# Side-chain replacements in a minibinder against universal stress protein F

An exposed β-strand offers backbone hydrogen bonds to a partner, but water competes for them, and they do little to distinguish one sequence from another. A binder must also suit the surrounding side chains. On universal stress protein F from Alphaproteobacteria, the site combined such a strand with a neighbouring helix and a loop, mixing nonpolar, polar and charged groups.

Target sequence: MPNRILVPIDLGDPASTTAVLAGAVKQWNTMKDPELILMTVVPEMVAGLDWRYAIRGETGGSEDWDVKKALGATVERLNEVAADHIPDGVTFKTVARHGSVYEEVLEVAKELDVDQIVIGASRPKASDFLLGANAARIVRHATCSVTVIRS

Starting minibinder, 83 residues: MLSKKEKEEKNEKKVTKAVYKLAKKYGYEVSGVKPSKPKDTDDPDVVLVKFTVYKKEEPILQPNYSFDVYISELEEKLDKLLQ

Predicted complex (target, then binder):
């Protein structure tokens, strides 16, 4: 039975991504027969921001965007980011979802029967000791172990 | 008699052909085939194999393989991974 580690990635936050992936690889090294699964979630809507700019830097009319095309572009970007951070010799899977960040993370964790979720603490401004909303909800509702990487 | 460099280039071409062949056999689309020298050995018969596969019906879930392998064992390993 593989030891599955799910790693939600915020493609809009390079520093968090670096820290979370470093932590996930460290956890990967401590497990017997581990499987690494990286995921990201395209939110339903990001007010005042075209998510394509945040992920790829492309210009385009948001009203004409196809969710399916957006998910494809997101997986490609996630593969590129992973290649910069995941050592050679480590096999992994990449997954893109669309919806609520914490709900999709929990759903994927259940669907893939993951053993551990590795998440970053959000970027809180005034409360560095508190988890962000998505991280807190994941910790509260996950039925598997959750590791929180602080950066 | 081939030089070390020529043998490495020949083996990298073999890796690329084998990955596309076995991916097609099992109905996968392939991207990012990158054979290269492994870090932990100078043995020219060992290659670091990296590639990404996906199924047309599930393009948003993509295994990214990365492993060292002896060229002679490559197709057997690909059969196991992709079946």
């Amino acid at each position: 039975m593989p030891n599955r580690i799910l790693v939600p990635i915020d493609l809009g936050d390079p520093a968090s991504t670096t820290a979370v992936l470093a932590g996930a690889v460290k956890q990967w090294n401590t497990m017997k027969d581990p499987e690494l699964i990286l995921m990201t979630v395209v939110p339903e809507m990001v007010a005042g921001l075209d998510w394509r700019y945040a992920i790829r830097g492309e210009t385009g009319g948001s009203e004409d965007w196809d969710v399916k095309k957006a998910l494809g572009a997101t997986v490609e970007r996630l593969n590129e980011v992973a290649a910069d951070h995941i050592p050679d010799g480590v096999t992994f899977k990449t997954v893109a979802r669309h919806g609520s960040v914490y709900e999709e993370v929990l759903e994927v964790a259940k669907e893939l029967d993951v053993d551990q979720i590795v998440i970053g603490a959000s970027r809180p401004k005034a409360s560095d000791f508190l988890l962000g909303a998505n991280a807190a909800r994941i910790v509260r509702h996950a039925t598997c172990s959750v590791t929180v990487i602080r950066s | 008699m081939l030089s070390k460099k020529e043998k490495e280039e020949k083996n990298e071409k073999k890796v690329t052909k084998a990955v596309y062949k076995l991916a097609k056999k099992y109905g996968y689309e392939v991207s990012g085939v990158k054979p290269s020298k492994p870090k932990d050995t100078d043995d020219p018969d060992v290659v670091l194999v990296k590639f990404t596969v996906y199924k047309k019906e599930e393009p948003i879930l993509q295994p990214n393989y990365s492993f060292d392998v002896y060229i002679s064992e490559l197709e057997e390993k690909l059969d196991k991974l992709l079946q």

All structures and binding effects reported here were computed rather than measured.

In the starting model, the binder's third strand and the loop preceding it paired with the target backbone at F92, T94 and A96. Binder residues I60, Q62 and N64 faced the target helix, while L61, P63 and Y65 lay against target K93 and T91. Binder S66, together with L48 and K50 of the second strand, met the target loop around D88 and G89. Each mutant was made from, and compared with, the best design so far.

## N64Y

N64Y rendered the binder far less sticky toward the target in the prediction. Binder N64 had hydrogen-bonded to target N79 while packing against F92 and pairing with its backbone. The mutant could not be placed reliably, suggesting that a bulky ring did not suit this polar position between strand and helix.

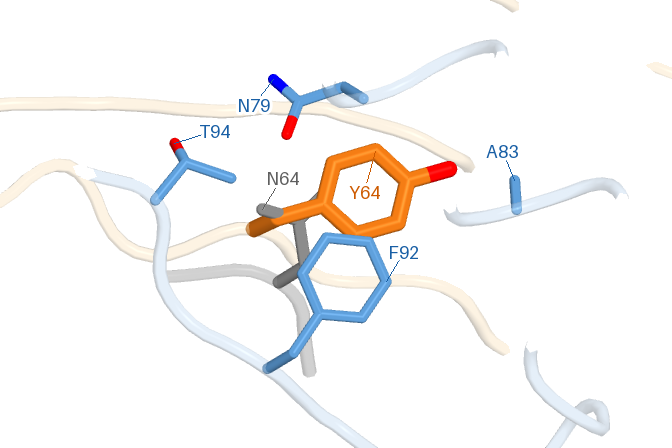
N64Y, with the old side chain in gray, the new one in orange, and target N79, A83, F92 and T94 in blue. Each close-up shows one of several predicted models, with close polar atoms joined by dashes; the discussion ignores those that don't recur across predictions.

## S66D

Introducing S66D greatly decreased predicted affinity. Binder S66 had rested against target G89 and hydrogen-bonded to its backbone, whereas the mutant had no dependable binding mode. Aspartate cannot donate a side-chain hydrogen bond, and nearby target D88 may have repelled it.

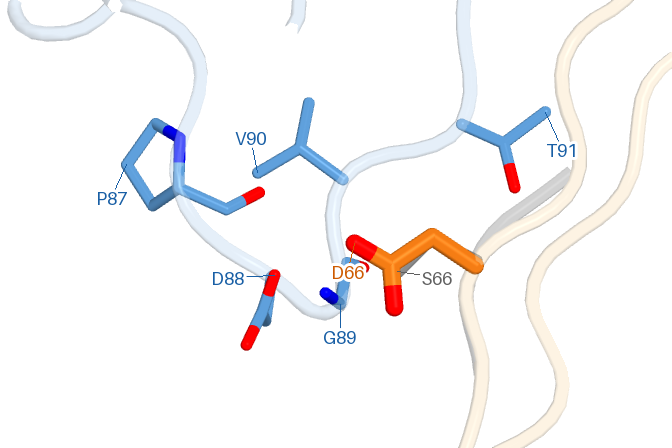
S66D laid onto the earlier design's pose, beside target D88, G89 and T91.

## I60F

The predicted binding change for I60F was a large increase. From the binder's loop, isoleucine had packed against target L71 alone. Phenylalanine reached K68, L71, G72 and A96 and preserved the backbone bond to A96. Its broad ring probably covered the helix surface left open by G72, which has no side chain. I60F was carried forward.

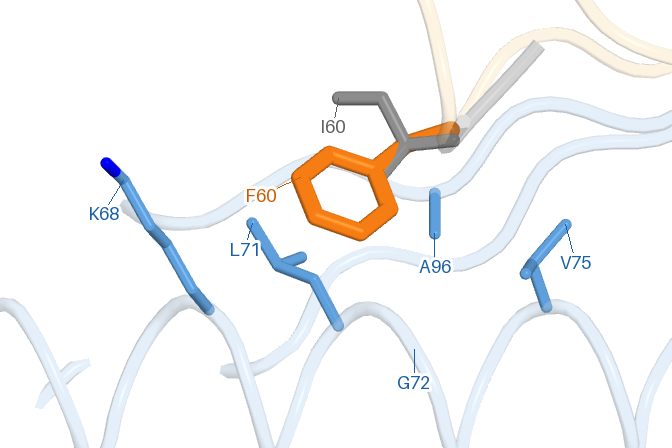
I60F with target K68, L71, G72, V75 and A96.

## S66E

S66E made the modelled binder much less sticky. The serine's contacts with target G89 gave way to an uncertain pose. As with aspartate, the likely difficulty was exchanging a small hydrogen-bond donor for a negative charge near target D88.

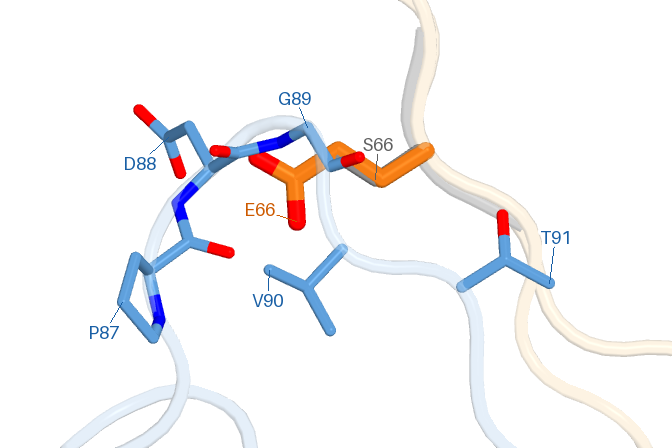
S66E superimposed on the earlier design's pose, near target D88, G89 and T91.

## Q62F

Introducing Q62F sharply lowered computed affinity. Binder Q62 had both leaned on target V75 and hydrogen-bonded to N79. No reliable complex emerged with phenylalanine, which may have been too bulky and had no polar group to offer N79.

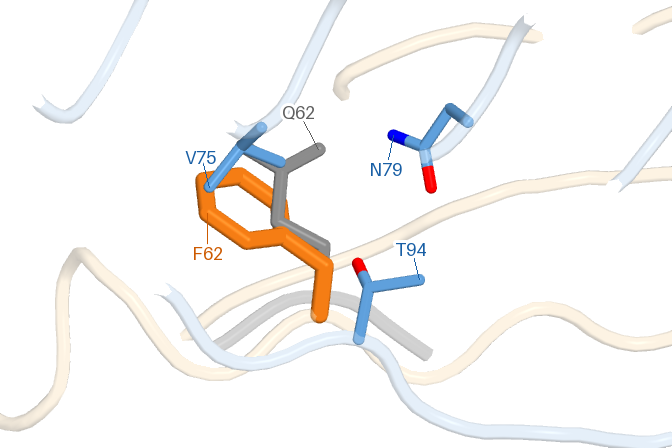
Q62F with target V75, N79 and T94.

## Q62N

For Q62N, the expected change in binding was a large decrease. Asparagine retained the amide, yet the mutant's placement was unresolved. One methylene shorter than glutamine, it perhaps could not engage target V75 and N79 together.

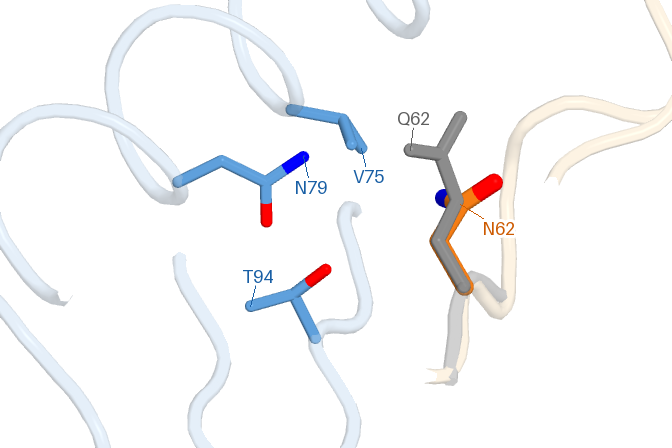
Q62N beside target V75, N79 and T94.

## Q62T

Q62T was predicted to leave the binder far less sticky. Threonine kept the contacts with target V75 and N79 and added a side-chain hydrogen bond to T94, so the local contacts did not explain the loss. Binder F60, however, lost its packing against target G72 and A96, hinting that the short, branched residue shifted the adjoining loop.

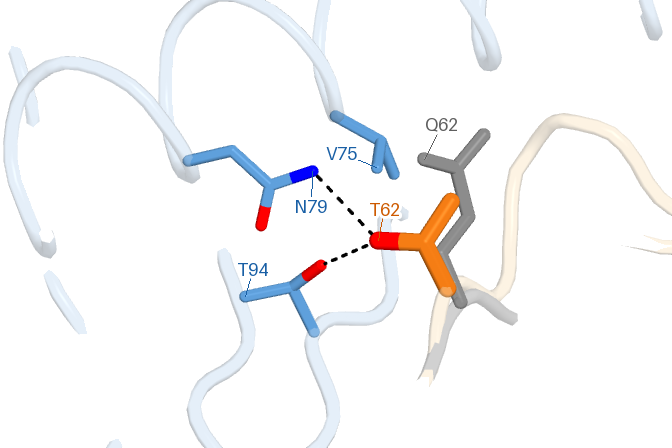
Q62T near target V75, N79 and T94.

## F60G

Introducing F60G severely reduced modelled affinity. Glycine removed the ring that had covered target K68, L71, G72 and A96, and no trustworthy pose remained. Lost nonpolar contact and a more flexible loop may both have contributed.

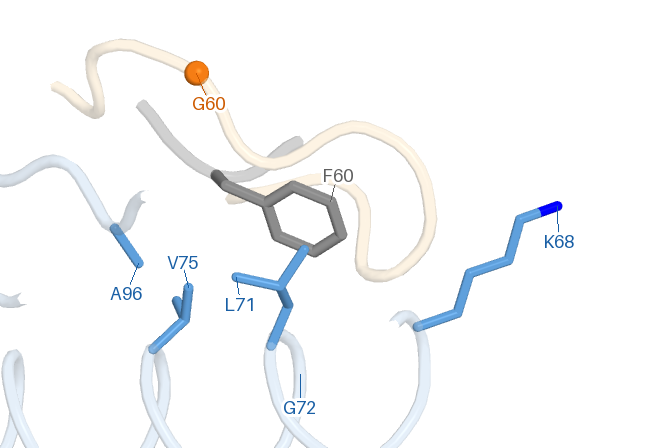
F60G with target K68, L71, G72 and A96.

## L48G

The computed effect of L48G was a large drop in binding. Binder L48 had lain against target D88, whereas glycine made no persistent target contact. The bond from the backbone of binder S66 to target T91 also disappeared, suggesting that leucine helped support the neighbouring strand.

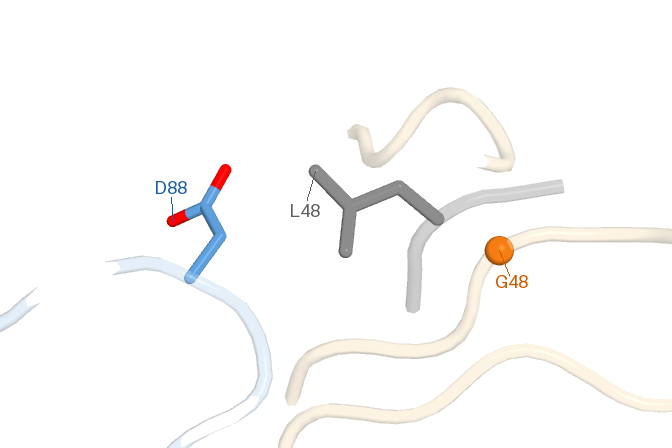
L48G beside target D88.

## Q62S

Q62S rendered the binder much less sticky in the model. Serine still bonded to target N79 but no longer touched V75. As with threonine, binder F60 lost its packing against target G72 and A96. New contacts from binder P59 to target K68 and G72 evidently did not compensate.

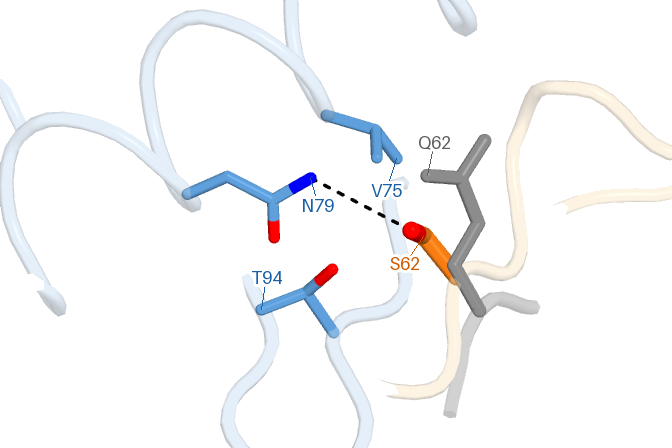
Q62S with target V75, N79 and T94.

## K50N

Introducing K50N greatly weakened predicted binding. Binder K50 had formed a salt bridge with target D88, and the mutant could not be positioned with confidence. The short, neutral asparagine probably could not maintain a contact with that carboxylate.

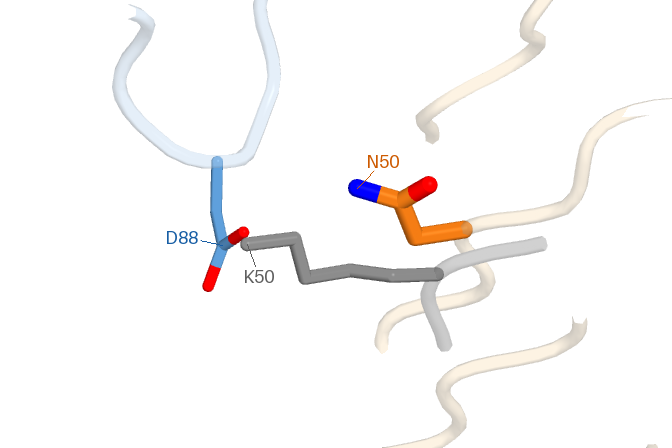
K50N near target D88.

## P63D

The predicted binding change for P63D was an increase. In the best design so far, proline had only grazed target F92 and K93, while aspartate formed a salt bridge with K93. Binder N64 gained a hydrogen bond to the target F92 backbone, although binder Q62 lost one to T94. Charge pairing was the likely benefit, and removing proline may also have relaxed the strand. P63D was carried forward alongside I60F.

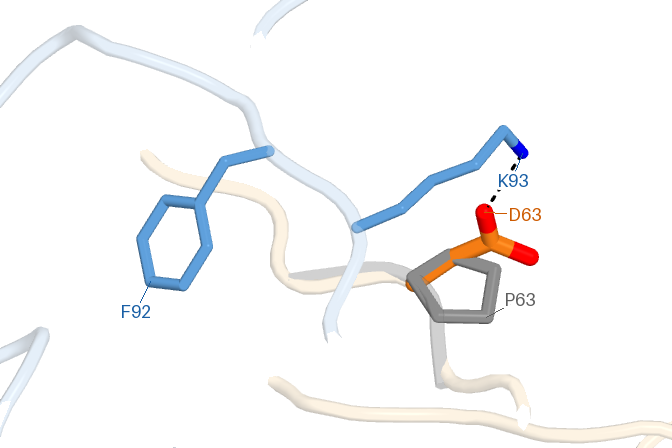
P63D with target F92 and K93.

## Y65Q

Y65Q made the binder less sticky in the prediction. Like tyrosine, glutamine lay against target T91, and it added a hydrogen bond there. The salt bridge between binder D63 and target K93 was lost, however, which may have outweighed the new bond.

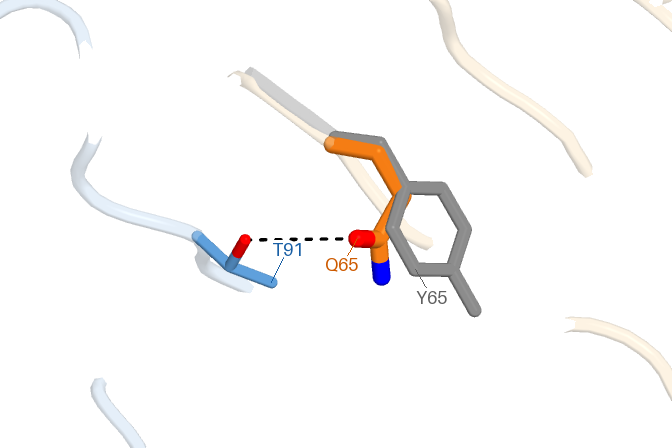
Y65Q beside target T91.

## S66N

Introducing S66N decreased expected affinity. Asparagine kept the bond to the target G89 backbone but packed against D88 instead, also hydrogen-bonding to it. Binder L48 lost its own contact with D88, so the larger side chain may have displaced a useful interaction.

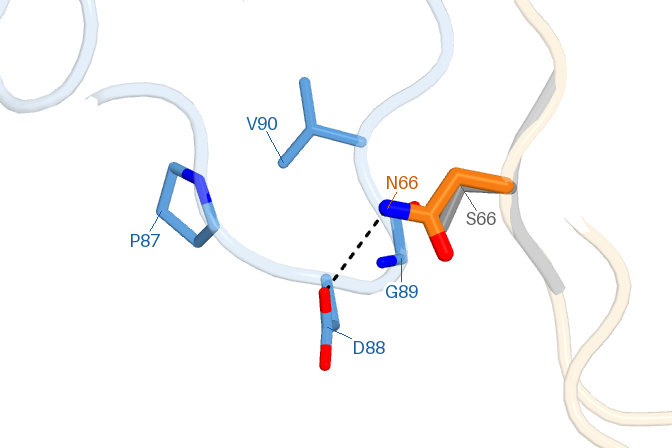
S66N with target P87, D88, G89 and V90.

## K50H

For K50H, the computed change in binding was negligible. Histidine exchanged the salt bridge to target D88 for a hydrogen bond and packing, while binder N64 lost its side-chain bond to the target F92 backbone. Taken with K50N, this suggested that reaching D88 mattered more than a formal charge. K50 was retained.

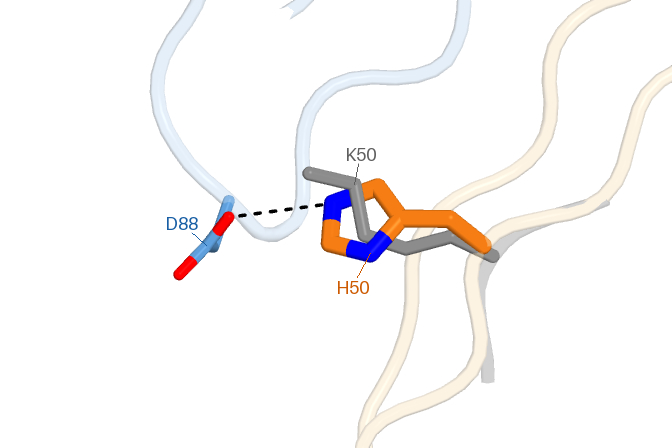
K50H beside target D88.

## Q62H

Q62H left the modelled binder about as sticky as before. Histidine reproduced glutamine's contacts with target V75, N79 and T94, presumably through similar reach and polarity. Binder S31 gained a hydrogen bond to target E76, while binder N64 lost one to N79. Q62 was retained.

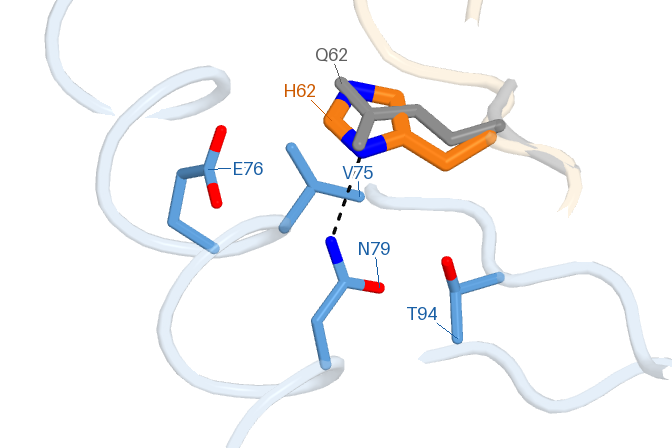
Q62H with target V75, E76, N79 and T94.

## S66R

Introducing S66R lowered predicted affinity. Arginine formed a salt bridge with target D88, bonded to the I86 and P87 backbone and touched F92, but gave up serine's contacts with G89. The new interactions perhaps failed to repay that loss and the cost of ordering a long side chain.

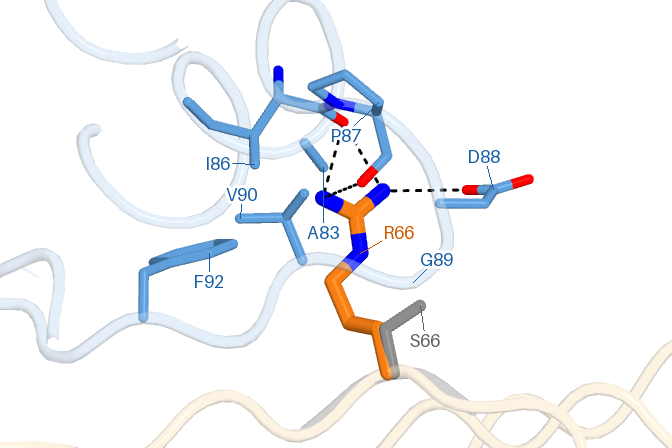
S66R among target I86, P87, D88, G89 and F92.

## F60Y

The expected binding change for F60Y was essentially none. Tyrosine maintained packing against target K68 and L71 and the backbone bond to A96. It left G72, but binder P59 now met both K68 and G72, while binder L61 lost contact with target K93. Either aromatic ring appeared to serve, and F60 was retained.

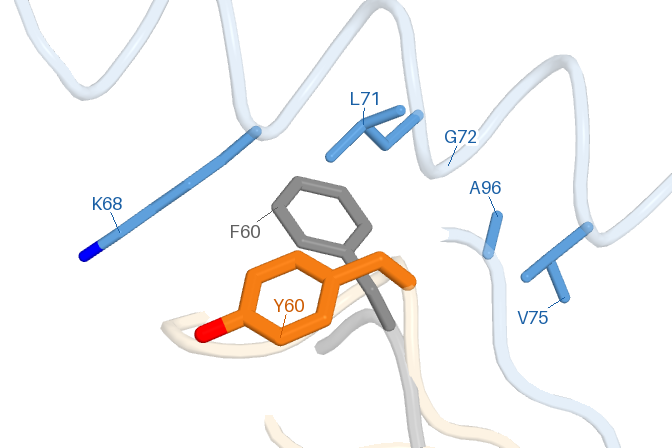
F60Y with target K68, L71, G72 and A96.

## The design carrying I60F and P63D

The best design overall combined I60F and P63D. It was predicted to bind far better than the starting design, and its confidently modelled interface also included a salt bridge from binder K39 to target D88.

Final sequence: MLSKKEKEEKNEKKVTKAVYKLAKKYGYEVSGVKPSKPKDTDDPDVVLVKFTVYKKEEPFLQDNYSFDVYISELEEKLDKLLQ

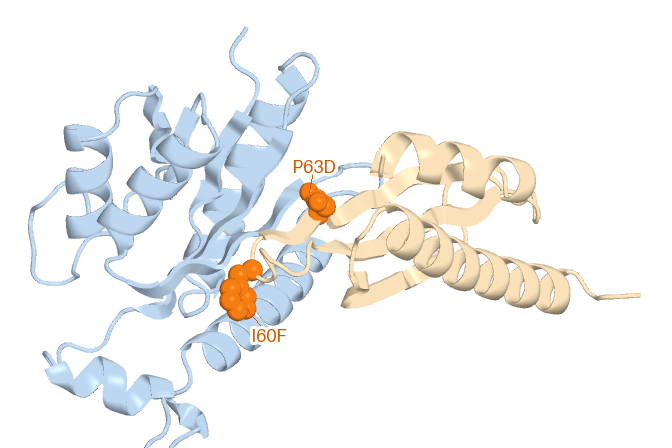
The whole final complex, with the target in pale blue, the binder in pale orange, and binder F60 and D63 as orange spheres.

The predictions favored a binder that paired with the target backbone at F92, T94 and A96 and matched the chemistry on each side. Toward the helix, they favored phenylalanine or tyrosine at binder position 60, against target K68 and L71. Position 62 did best with glutamine or histidine, polar residues long enough to span target V75 and N79. Asparagine was preferred at 64, although tyrosine was the only alternative examined.

Along the strand, the models favored aspartate at binder position 63 opposite target K93, and tyrosine over glutamine at 65 against target T91. At the target loop, they favored binder leucine at 48 and lysine or histidine at 50, both contacting D88, with a small serine at 66 against G89.

The predictions disfavored glycine at 48 or 60, asparagine at 50, short side chains or phenylalanine at 62, and every larger residue tried at 66, especially the acids. Additional hydrogen bonds did not reliably improve predicted binding when established contacts were lost in exchange.